The target is a DUF6894 domain-containing protein from Tardiphaga.

Target sequence: MPRFHFPIVDGTKLDDLIGVELRNEEQAKKQAELIAHQLALIQASKDARNVVVIDEDGDEVHKVPF

Starting nanobody, numbered sequentially along the chain: QVKLEESGGGLVQAGRSLRLSCAASEHLSSLLSMGWFRQAPGKERESVAVILIQQGYPSYADSVKGRFTISRDNAKKTLYLQMNSLKPEDTAVYYCAAGRYGYPEYDSWGQGTQVTVSS

Here is the predicted structure of the unmutated complex.
Amino acid sequence: MPRFHFPIVDGTKLDDLIGVELRNEEQAKKQAELIAHQLALIQASKDARNVVVIDEDGDEVHKVPF
Amino acid sequence: QVKLEESGGGLVQAGRSLRLSCAASEHLSSLLSMGWFRQAPGKERESVAVILIQQGYPSYADSVKGRFTISRDNAKKTLYLQMNSLKPEDTAVYYCAAGRYGYPEYDSWGQGTQVTVSS
């Protein structure tokens, strides 16, 4: 199963060095939405705040604002 | 479902500090996130602080920013909440919660620990 990483970009970048194995890119996009949802349970507002999806080739394939 | 047990609550004077601990039954690295929530009598439960376990990214409710610090120790399987400059309005039962990959909500909750701040 491919491994995806979910760094947080909030003016700076916080890496997800370990990542998680997910079936495909569609599941990785859903995982990023779930992460963003959990973060939004705490009310915070920032302009450049995203959950980013990095595939196993190191390419950014999606991002979700929160 | 991970088992969570909070400790460190008690009665404290306003302006003082407490540190809450939350012991987890499994390694934290298997979790997406952990957080502290609180509920005062007659009020809805509210988020206090959340941390993404892998990224180490913390988020705080506006009412506690600058006073509270969330952290985790993966080796001890423990989540912490350092609460400085406590106010009477911080009086509540504090709950530890954990979220798993693939789930949008926190699905594991502790029993809670009482924090009472007297003026």

All structures and outcomes here come from computational prediction and have not been tested experimentally.

## Trial 1

Problem: In the binder's CDR2, Q54 rests against target I18, and S59 against target I42. What does Q54R/S59L do?

Solution: The variant is expected to be a stronger binder and becomes the template, the design that further mutations build on. R54 keeps I18 and hydrogen bonds to the target's G19 backbone, while L59 reaches L39 as well as I42. Leucine plausibly suits this hydrophobic helix face better than serine, though either mutation could be responsible.

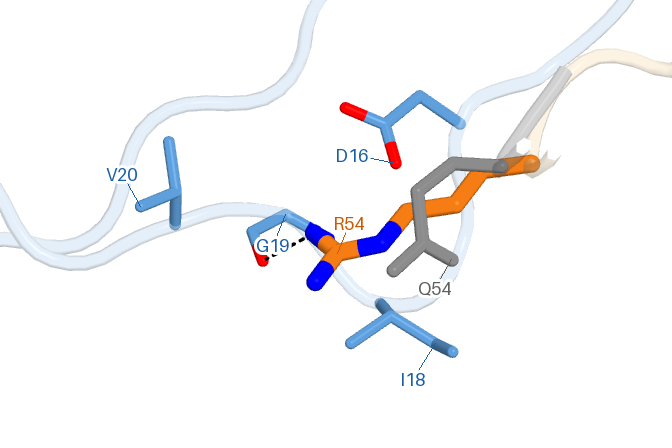
Q54R near target D16, I18, G19 and V20, with the old side chain gray, the new one orange and target residues blue. These views use one predicted model apiece and draw its polar contacts as dashes; only those that persist from model to model count as bonds in the text.

## Trial 2

Problem: S33 in CDR1 and the backbone of Y103 in CDR3 hydrogen bond to target Q38, while L52 in CDR2 contacts target I8, I35 and L39. How does S33T/L52V/Y103G fare?

Solution: It is expected to reduce affinity, so the template stays. T33 keeps its bond and adds packing against Q38, but the shorter V52 loses I8 and G103 loses the backbone bond. Those losses may outweigh the gains.

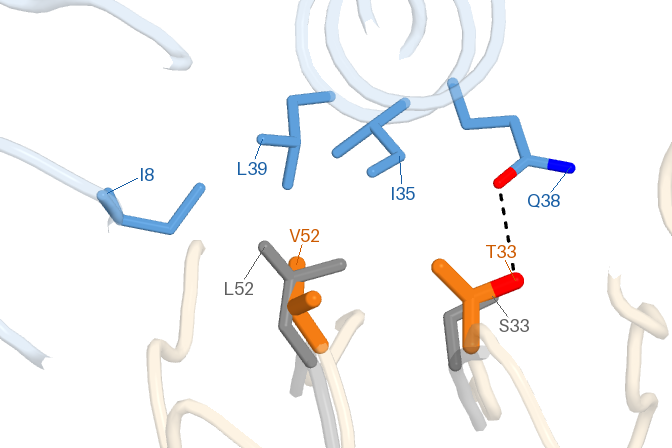
L52V and S33T beside target I8, I35, Q38 and L39.

## Trial 3

Problem: Y101 in CDR3 lies against target V20 and Q31. What if it changes along with the same S33 and L52, in S33T/L52V/Y101P?

Solution: This combination is expected to enhance affinity and is the new template. T33 and V52 behave as before, and P101 only grazes the target. Binder L32 gains target Q31 and L34, while R54 leaves I18 and G19 for a salt bridge with D16. Removing the bulky tyrosine may let these neighbors settle differently.

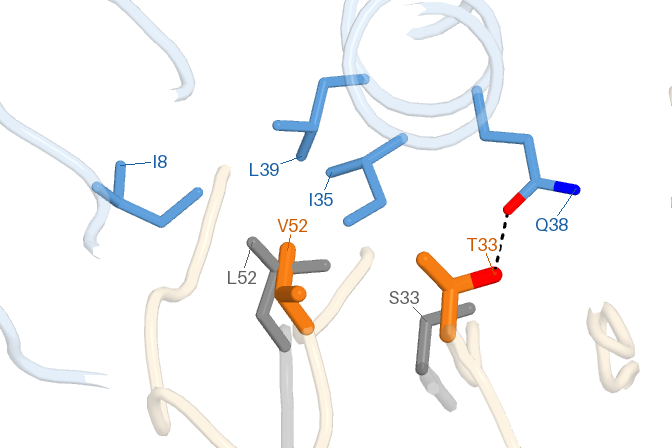
L52V and S33T among target I8, I35, Q38 and L39.

## Trial 4

Problem: Besides its salt bridge, R54 touches target V20 and hydrogen bonds to Q31. G102 in CDR3 skims target L34. What follows from R54K/G102I?

Solution: A much weaker binder is expected, with no reliable pose. Lysine keeps the charge but lacks arginine's broad hydrogen-bonding head, and isoleucine may strain a loop shaped around glycine.

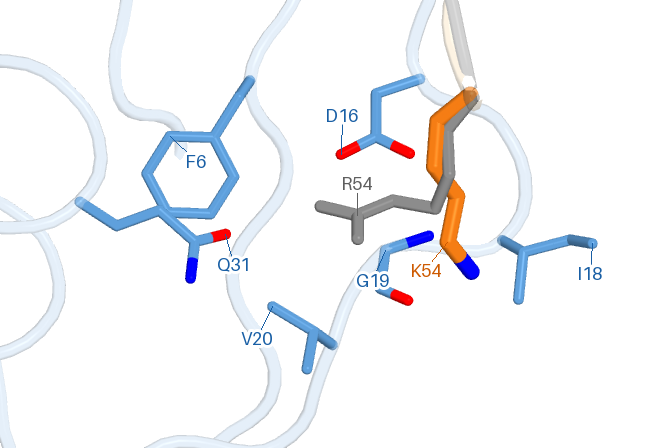
R54K laid onto the template's pose, near target D16, V20 and Q31.

## Trial 5

Problem: P58 in CDR2 has no stable target contact, and Y103 bonds to target Q38 through its backbone. Does P58T/Y103G matter?

Solution: Expected affinity is essentially unchanged, and the template is kept. T58 makes no lasting contact, and G103 gives up the bond. R54 trades target D16 for I18 and G19, so losses and gains may cancel.

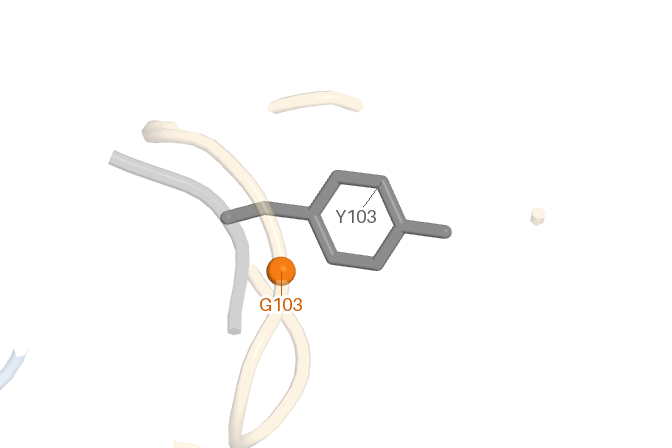
Y103G with the old binder laid onto the new pose and no target residue close enough to draw.

## Trial 6

Problem: L59 now contacts target L39, I42, Q43 and R49, while G99 in CDR3 brushes target Q38. What about L59I/G99R?

Solution: The pair is expected to reduce affinity and is dropped. I59 misses R49. R99 reaches L34 and Q38, but binder T33 loses Q38 and framework S47 loses I42. The long arginine may displace existing contacts.

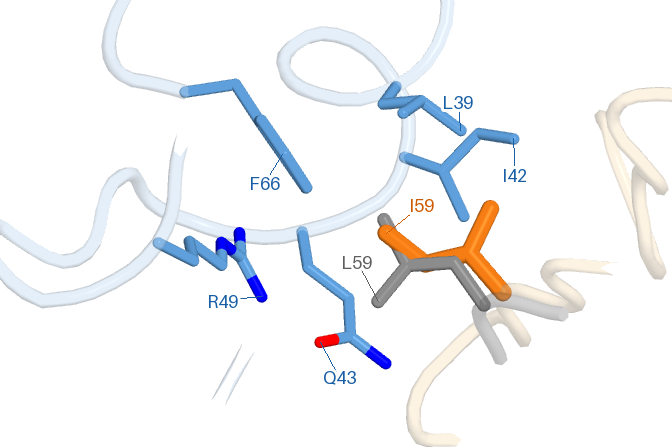
L59I beside target L39, I42, Q43, R49 and F66.

## Trial 7

Problem: Q55 in CDR2 hydrogen bonds to the target's F6 backbone and touches I8 and D16. In CDR3, Y103 bonds to target Q38 and Y106 covers Q38 and L41. How does Q55R/Y103T/Y106H compare?

Solution: It is expected to be a far weaker binder, and its placement is uncertain. Arginine may be too long for the site glutamine occupies, although the CDR3 mutations could also contribute.

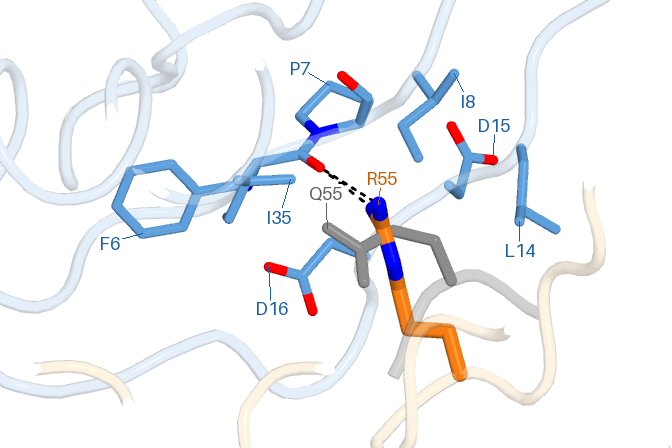
Q55R near target F6, I8 and D16.

## Trial 8

Problem: R54 pairs with target D16 and L59 sits against target L39 and I42. G56 in CDR2 and P101 make only glancing contact. What does R54L/G56K/L59M/P101I bring?

Solution: Affinity is expected to fall sharply, and no convincing complex emerges. Leucine cannot form the salt bridge, one possible cause among these mutations.

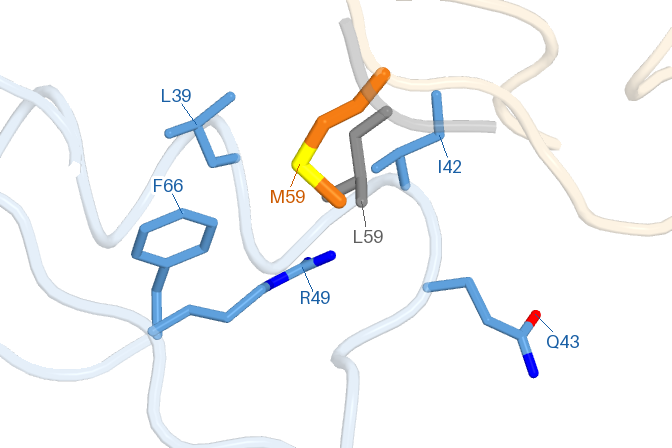
L59M with target L39, I42, Q43 and R49.

## Trial 9

Problem: Y57 in CDR2 lies among target I8, L14, L39 and F66 and hydrogen bonds to D10. G56 grazes target L14, and R100 in CDR3 grazes target L34. What happens with G56N/Y57E/R100L?

Solution: The result is expected to be a much weaker binder, without a dependable pose. Glutamate would put negative charge in a hydrophobic patch beside acidic D10, a likely mismatch.

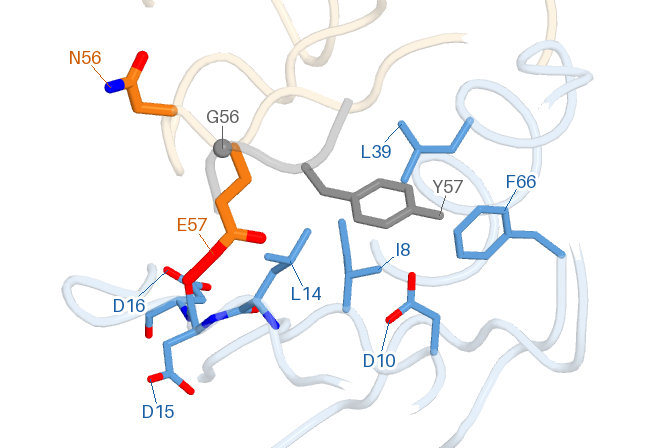
Y57E and G56N near target I8, D10, L14, L39 and F66.

## Trial 10

Problem: S29 in CDR1 and P58 make no lasting contact, Y103 bonds to target Q38, and Y106 covers target Q38 and L41. What is the effect of S29L/P58T/Y103G/Y106S?

Solution: A stronger binder is expected, and it becomes the template. L29 gains hydrophobic contact with target I18, while S106 has no steady partner and the bonds from positions 33 and 103 to Q38 disappear. Since P58T/Y103G alone was neutral, the gain probably involves S29L, Y106S or both.

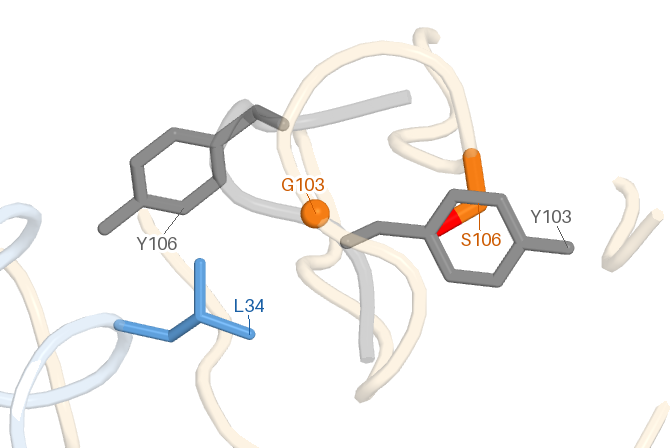
Y106S and Y103G near target L34, with the old binder laid onto the new pose.

## Trial 11

Problem: R54 and Q55 make polar contacts with target D16, Q31 and F6, while P104 in CDR3 skims target L34. How does R54M/Q55F/P104Y do?

Solution: It is expected to reduce affinity greatly, and the binding mode is unresolved. Methionine and phenylalanine cannot reproduce those polar bonds, which may explain the drop.

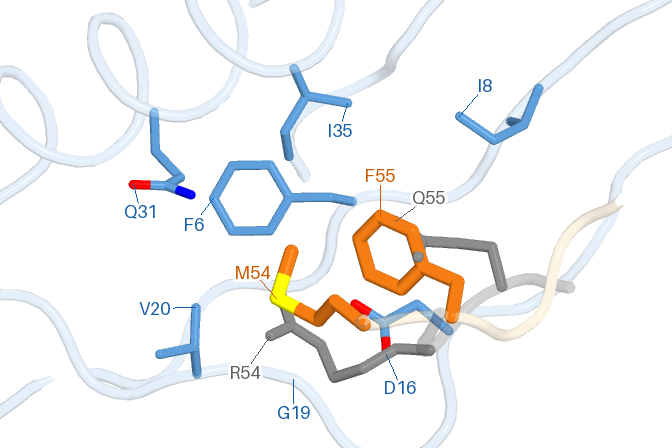
Q55F and R54M near target F6, I8, D16 and Q31.

## Trial 12

Problem: R54 contacts target D16, V20 and Q31, and L59 spans target L39, I42, Q43 and R49. What if R54Q/L59S restores the starting residues?

Solution: The reversion is expected to be a far weaker binder. Q54 touches only I18, and S59 keeps I42 and hydrogen bonds to Q43. That bond apparently cannot replace the salt bridge and leucine's packing.

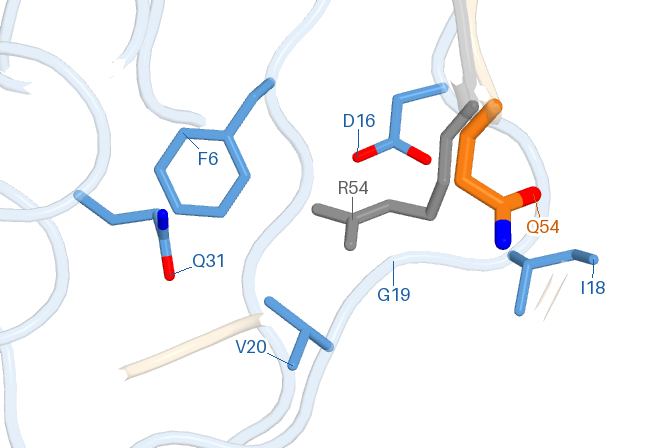
R54Q near target D16, I18, V20 and Q31.

## Trial 13

Problem: L32 in CDR1 meets target Q31, L34 and I35, V52 meets target I35 and L39, and G103 brushes L34. What comes of L32F/V52L/G103M?

Solution: Expected affinity drops steeply. F32 exchanges L34 for F6, L52 exchanges L39 for I8, and M103 hardly engages. R54 loses its salt bridge and its bond to Q31, suggesting that the added bulk disturbs the fit nearby.

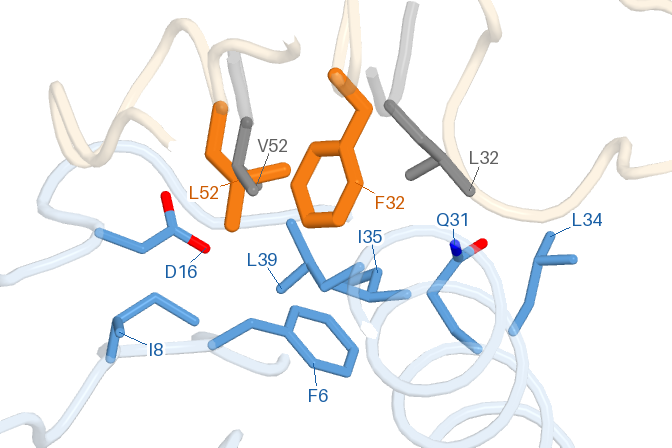
L32F and V52L among target F6, I8, Q31, L34, I35 and L39.

## Trial 14

Problem: R54 pairs with target D16, L59 lies against target L39 and I42, and G56 and R100 scarcely meet the target. What does R54N/G56I/L59F/R100S do?

Solution: A much weaker binder is expected, with no trustworthy pose. Asparagine is short and uncharged, and phenylalanine may crowd the leucine site, but the causes cannot be separated.

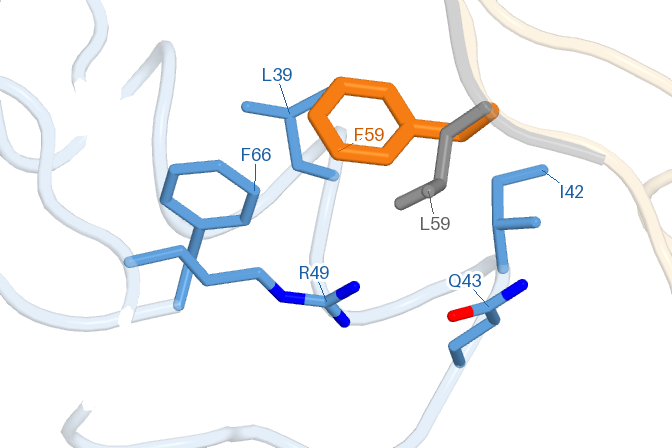
L59F laid onto the template's pose, beside target L39, I42, Q43 and R49.

## Trial 15

Problem: L32 and L59 lean on helical target residues, including L34 and I42, while Q55 and Y57 hydrogen bond to target F6 and D10. How does L32V/Q55V/Y57F/L59Q fare?

Solution: These mutations are expected to reduce affinity substantially. V32 loses L34, V55 cannot bond to F6, and F57 keeps its hydrophobic neighbors but lacks the hydroxyl for D10. Q59's new hydrogen bonds to the L39 backbone and R49 apparently do not compensate.

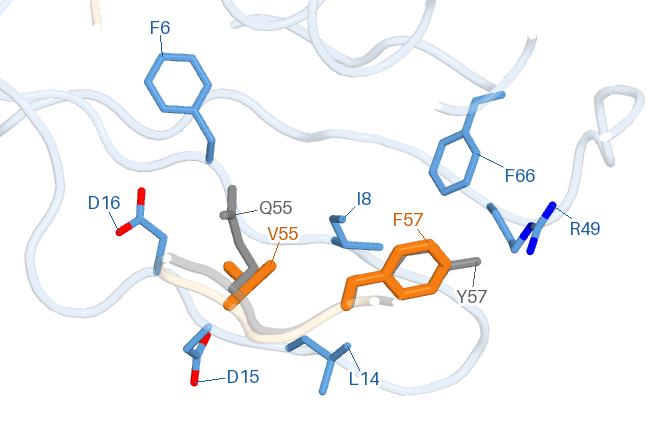
Y57F and Q55V near target F6, I8, L14, D16 and F66.

## Trial 16

Problem: R54 forms the salt bridge to target D16, Y57 fills the patch around target L39 and F66, and P104 grazes target L34. What about R54Y/Y57T/P104N?

Solution: This is expected to be a far weaker binder. The pose shifts, with Y54 hydrogen bonding to D16, T57 retaining only I8 and L14, and N104 making no stable contact. Binder V52 also loses I35 and L39. Threonine is probably too small to replace the ring.

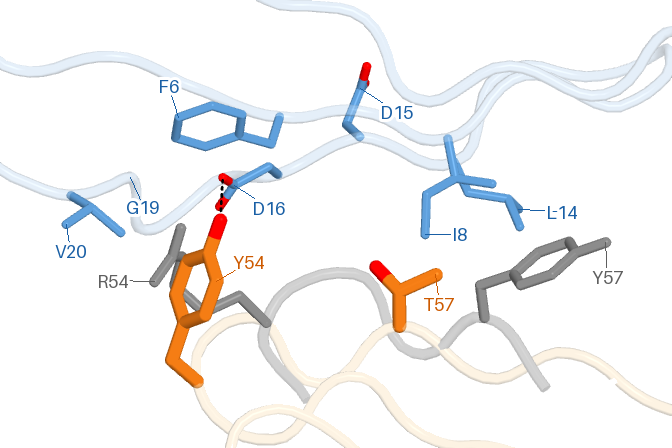
R54Y and Y57T near target I8, L14, D16 and V20.

## Trial 17

Problem: L29 touches target I18, T33 touches target Q38, and L59 reaches from target L39 to R49. What follows from L29P/T33S/L59I?

Solution: Affinity is expected to decline greatly, and the pose is uncertain. Proline may distort CDR1, and the other mutations may trim useful packing.

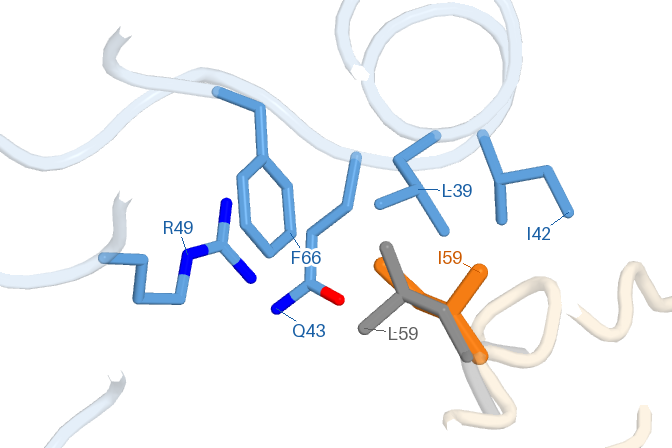
L59I near target L39, I42, Q43 and R49.

## Trial 18

Problem: Y57 contacts target I8, D10, L14, L39 and F66, while P101 and G103 lightly touch target L34. How does Y57R/P101K/G103S compare?

Solution: It is expected to be a much weaker binder, with no clear docking position. Arginine could in principle pair with D10, but likely suits the hydrophobic surroundings poorly.

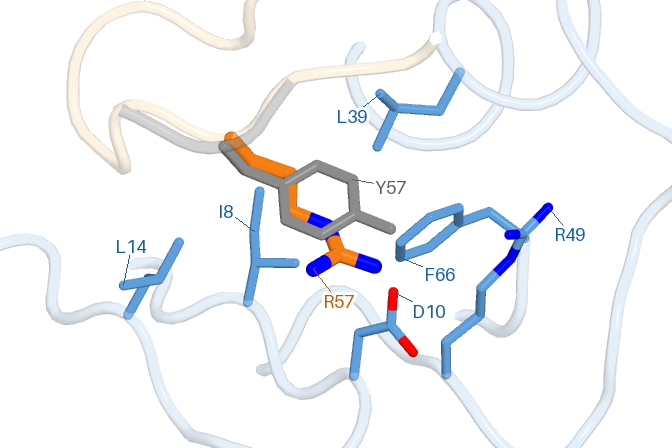
Y57R laid onto the template's pose, among target I8, D10, L14, L39 and F66.

## Trial 19

Problem: T33 rests on target Q38, R54 pairs with target D16, and S106 has no steady partner. What does T33S/R54Q/S106Y, a return to starting residues, do?

Solution: It is expected to reduce affinity sharply, leaving no reliable pose. Losing arginine's charge is a plausible cause, though the other reversions may share the blame.

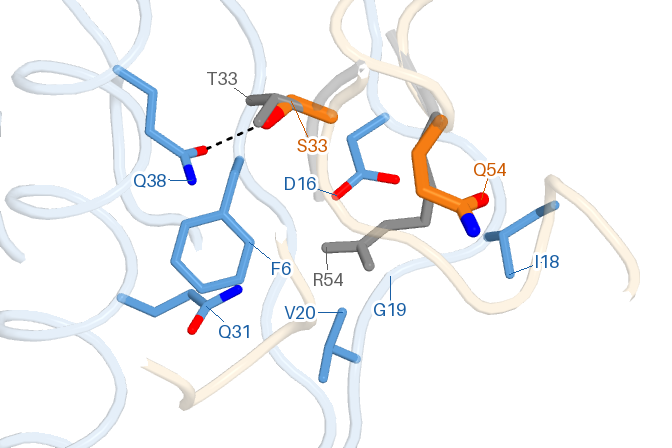
R54Q and T33S near target D16, V20, Q31 and Q38.

## What the predictions favor

The best design is the template from trial 10, carrying S29L/S33T/L52V/Q54R/P58T/S59L/Y101P/Y103G/Y106S. It is expected to be a much stronger binder than the start, and its interface is predicted with confidence.

Final sequence: QVKLEESGGGLVQAGRSLRLSCAASEHLLSLLTMGWFRQAPGKERESVAVIVIRQGYTLYADSVKGRFTISRDNAKKTLYLQMNSLKPEDTAVYYCAAGRPGGPESDSWGQGTQVTVSS

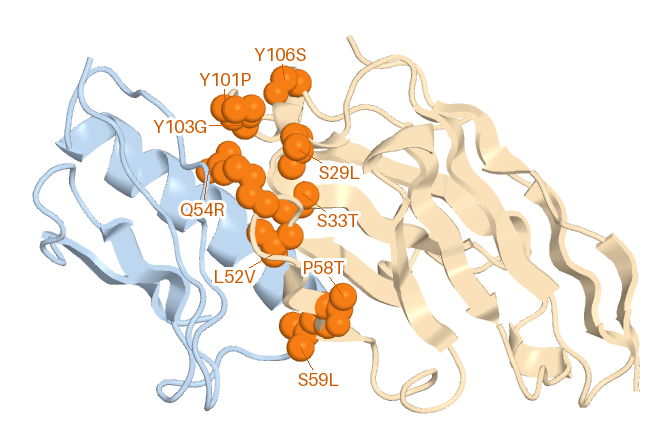
The final complex, with the target pale blue, the binder pale orange and side chains that differ from the start as orange spheres.

CDR2 carries most of the modelled interface. The predictions favor arginine at binder position 54 for target D16 and Q31, and glutamine at 55 for the target's F6 backbone. At 57 they favor tyrosine, whose ring meets target I8, L14, L39 and F66 while its hydroxyl bonds to D10. At 59 they favor leucine against target L39 and I42.

Modest, mostly hydrophobic side chains complete the fit: binder L29 on target I18, L32 and V52 around target I35, T33 on target Q38, and V50 and S47 on target I42. CDR3 makes little contact and accommodates small residues at 101, 103 and 106.

The predictions argue against replacing R54, even with lysine, putting charge at 57, making 59 polar, or adding bulk around 32 and 52. Every trial combined mutations, so these preferences are inferred from patterns across the variants.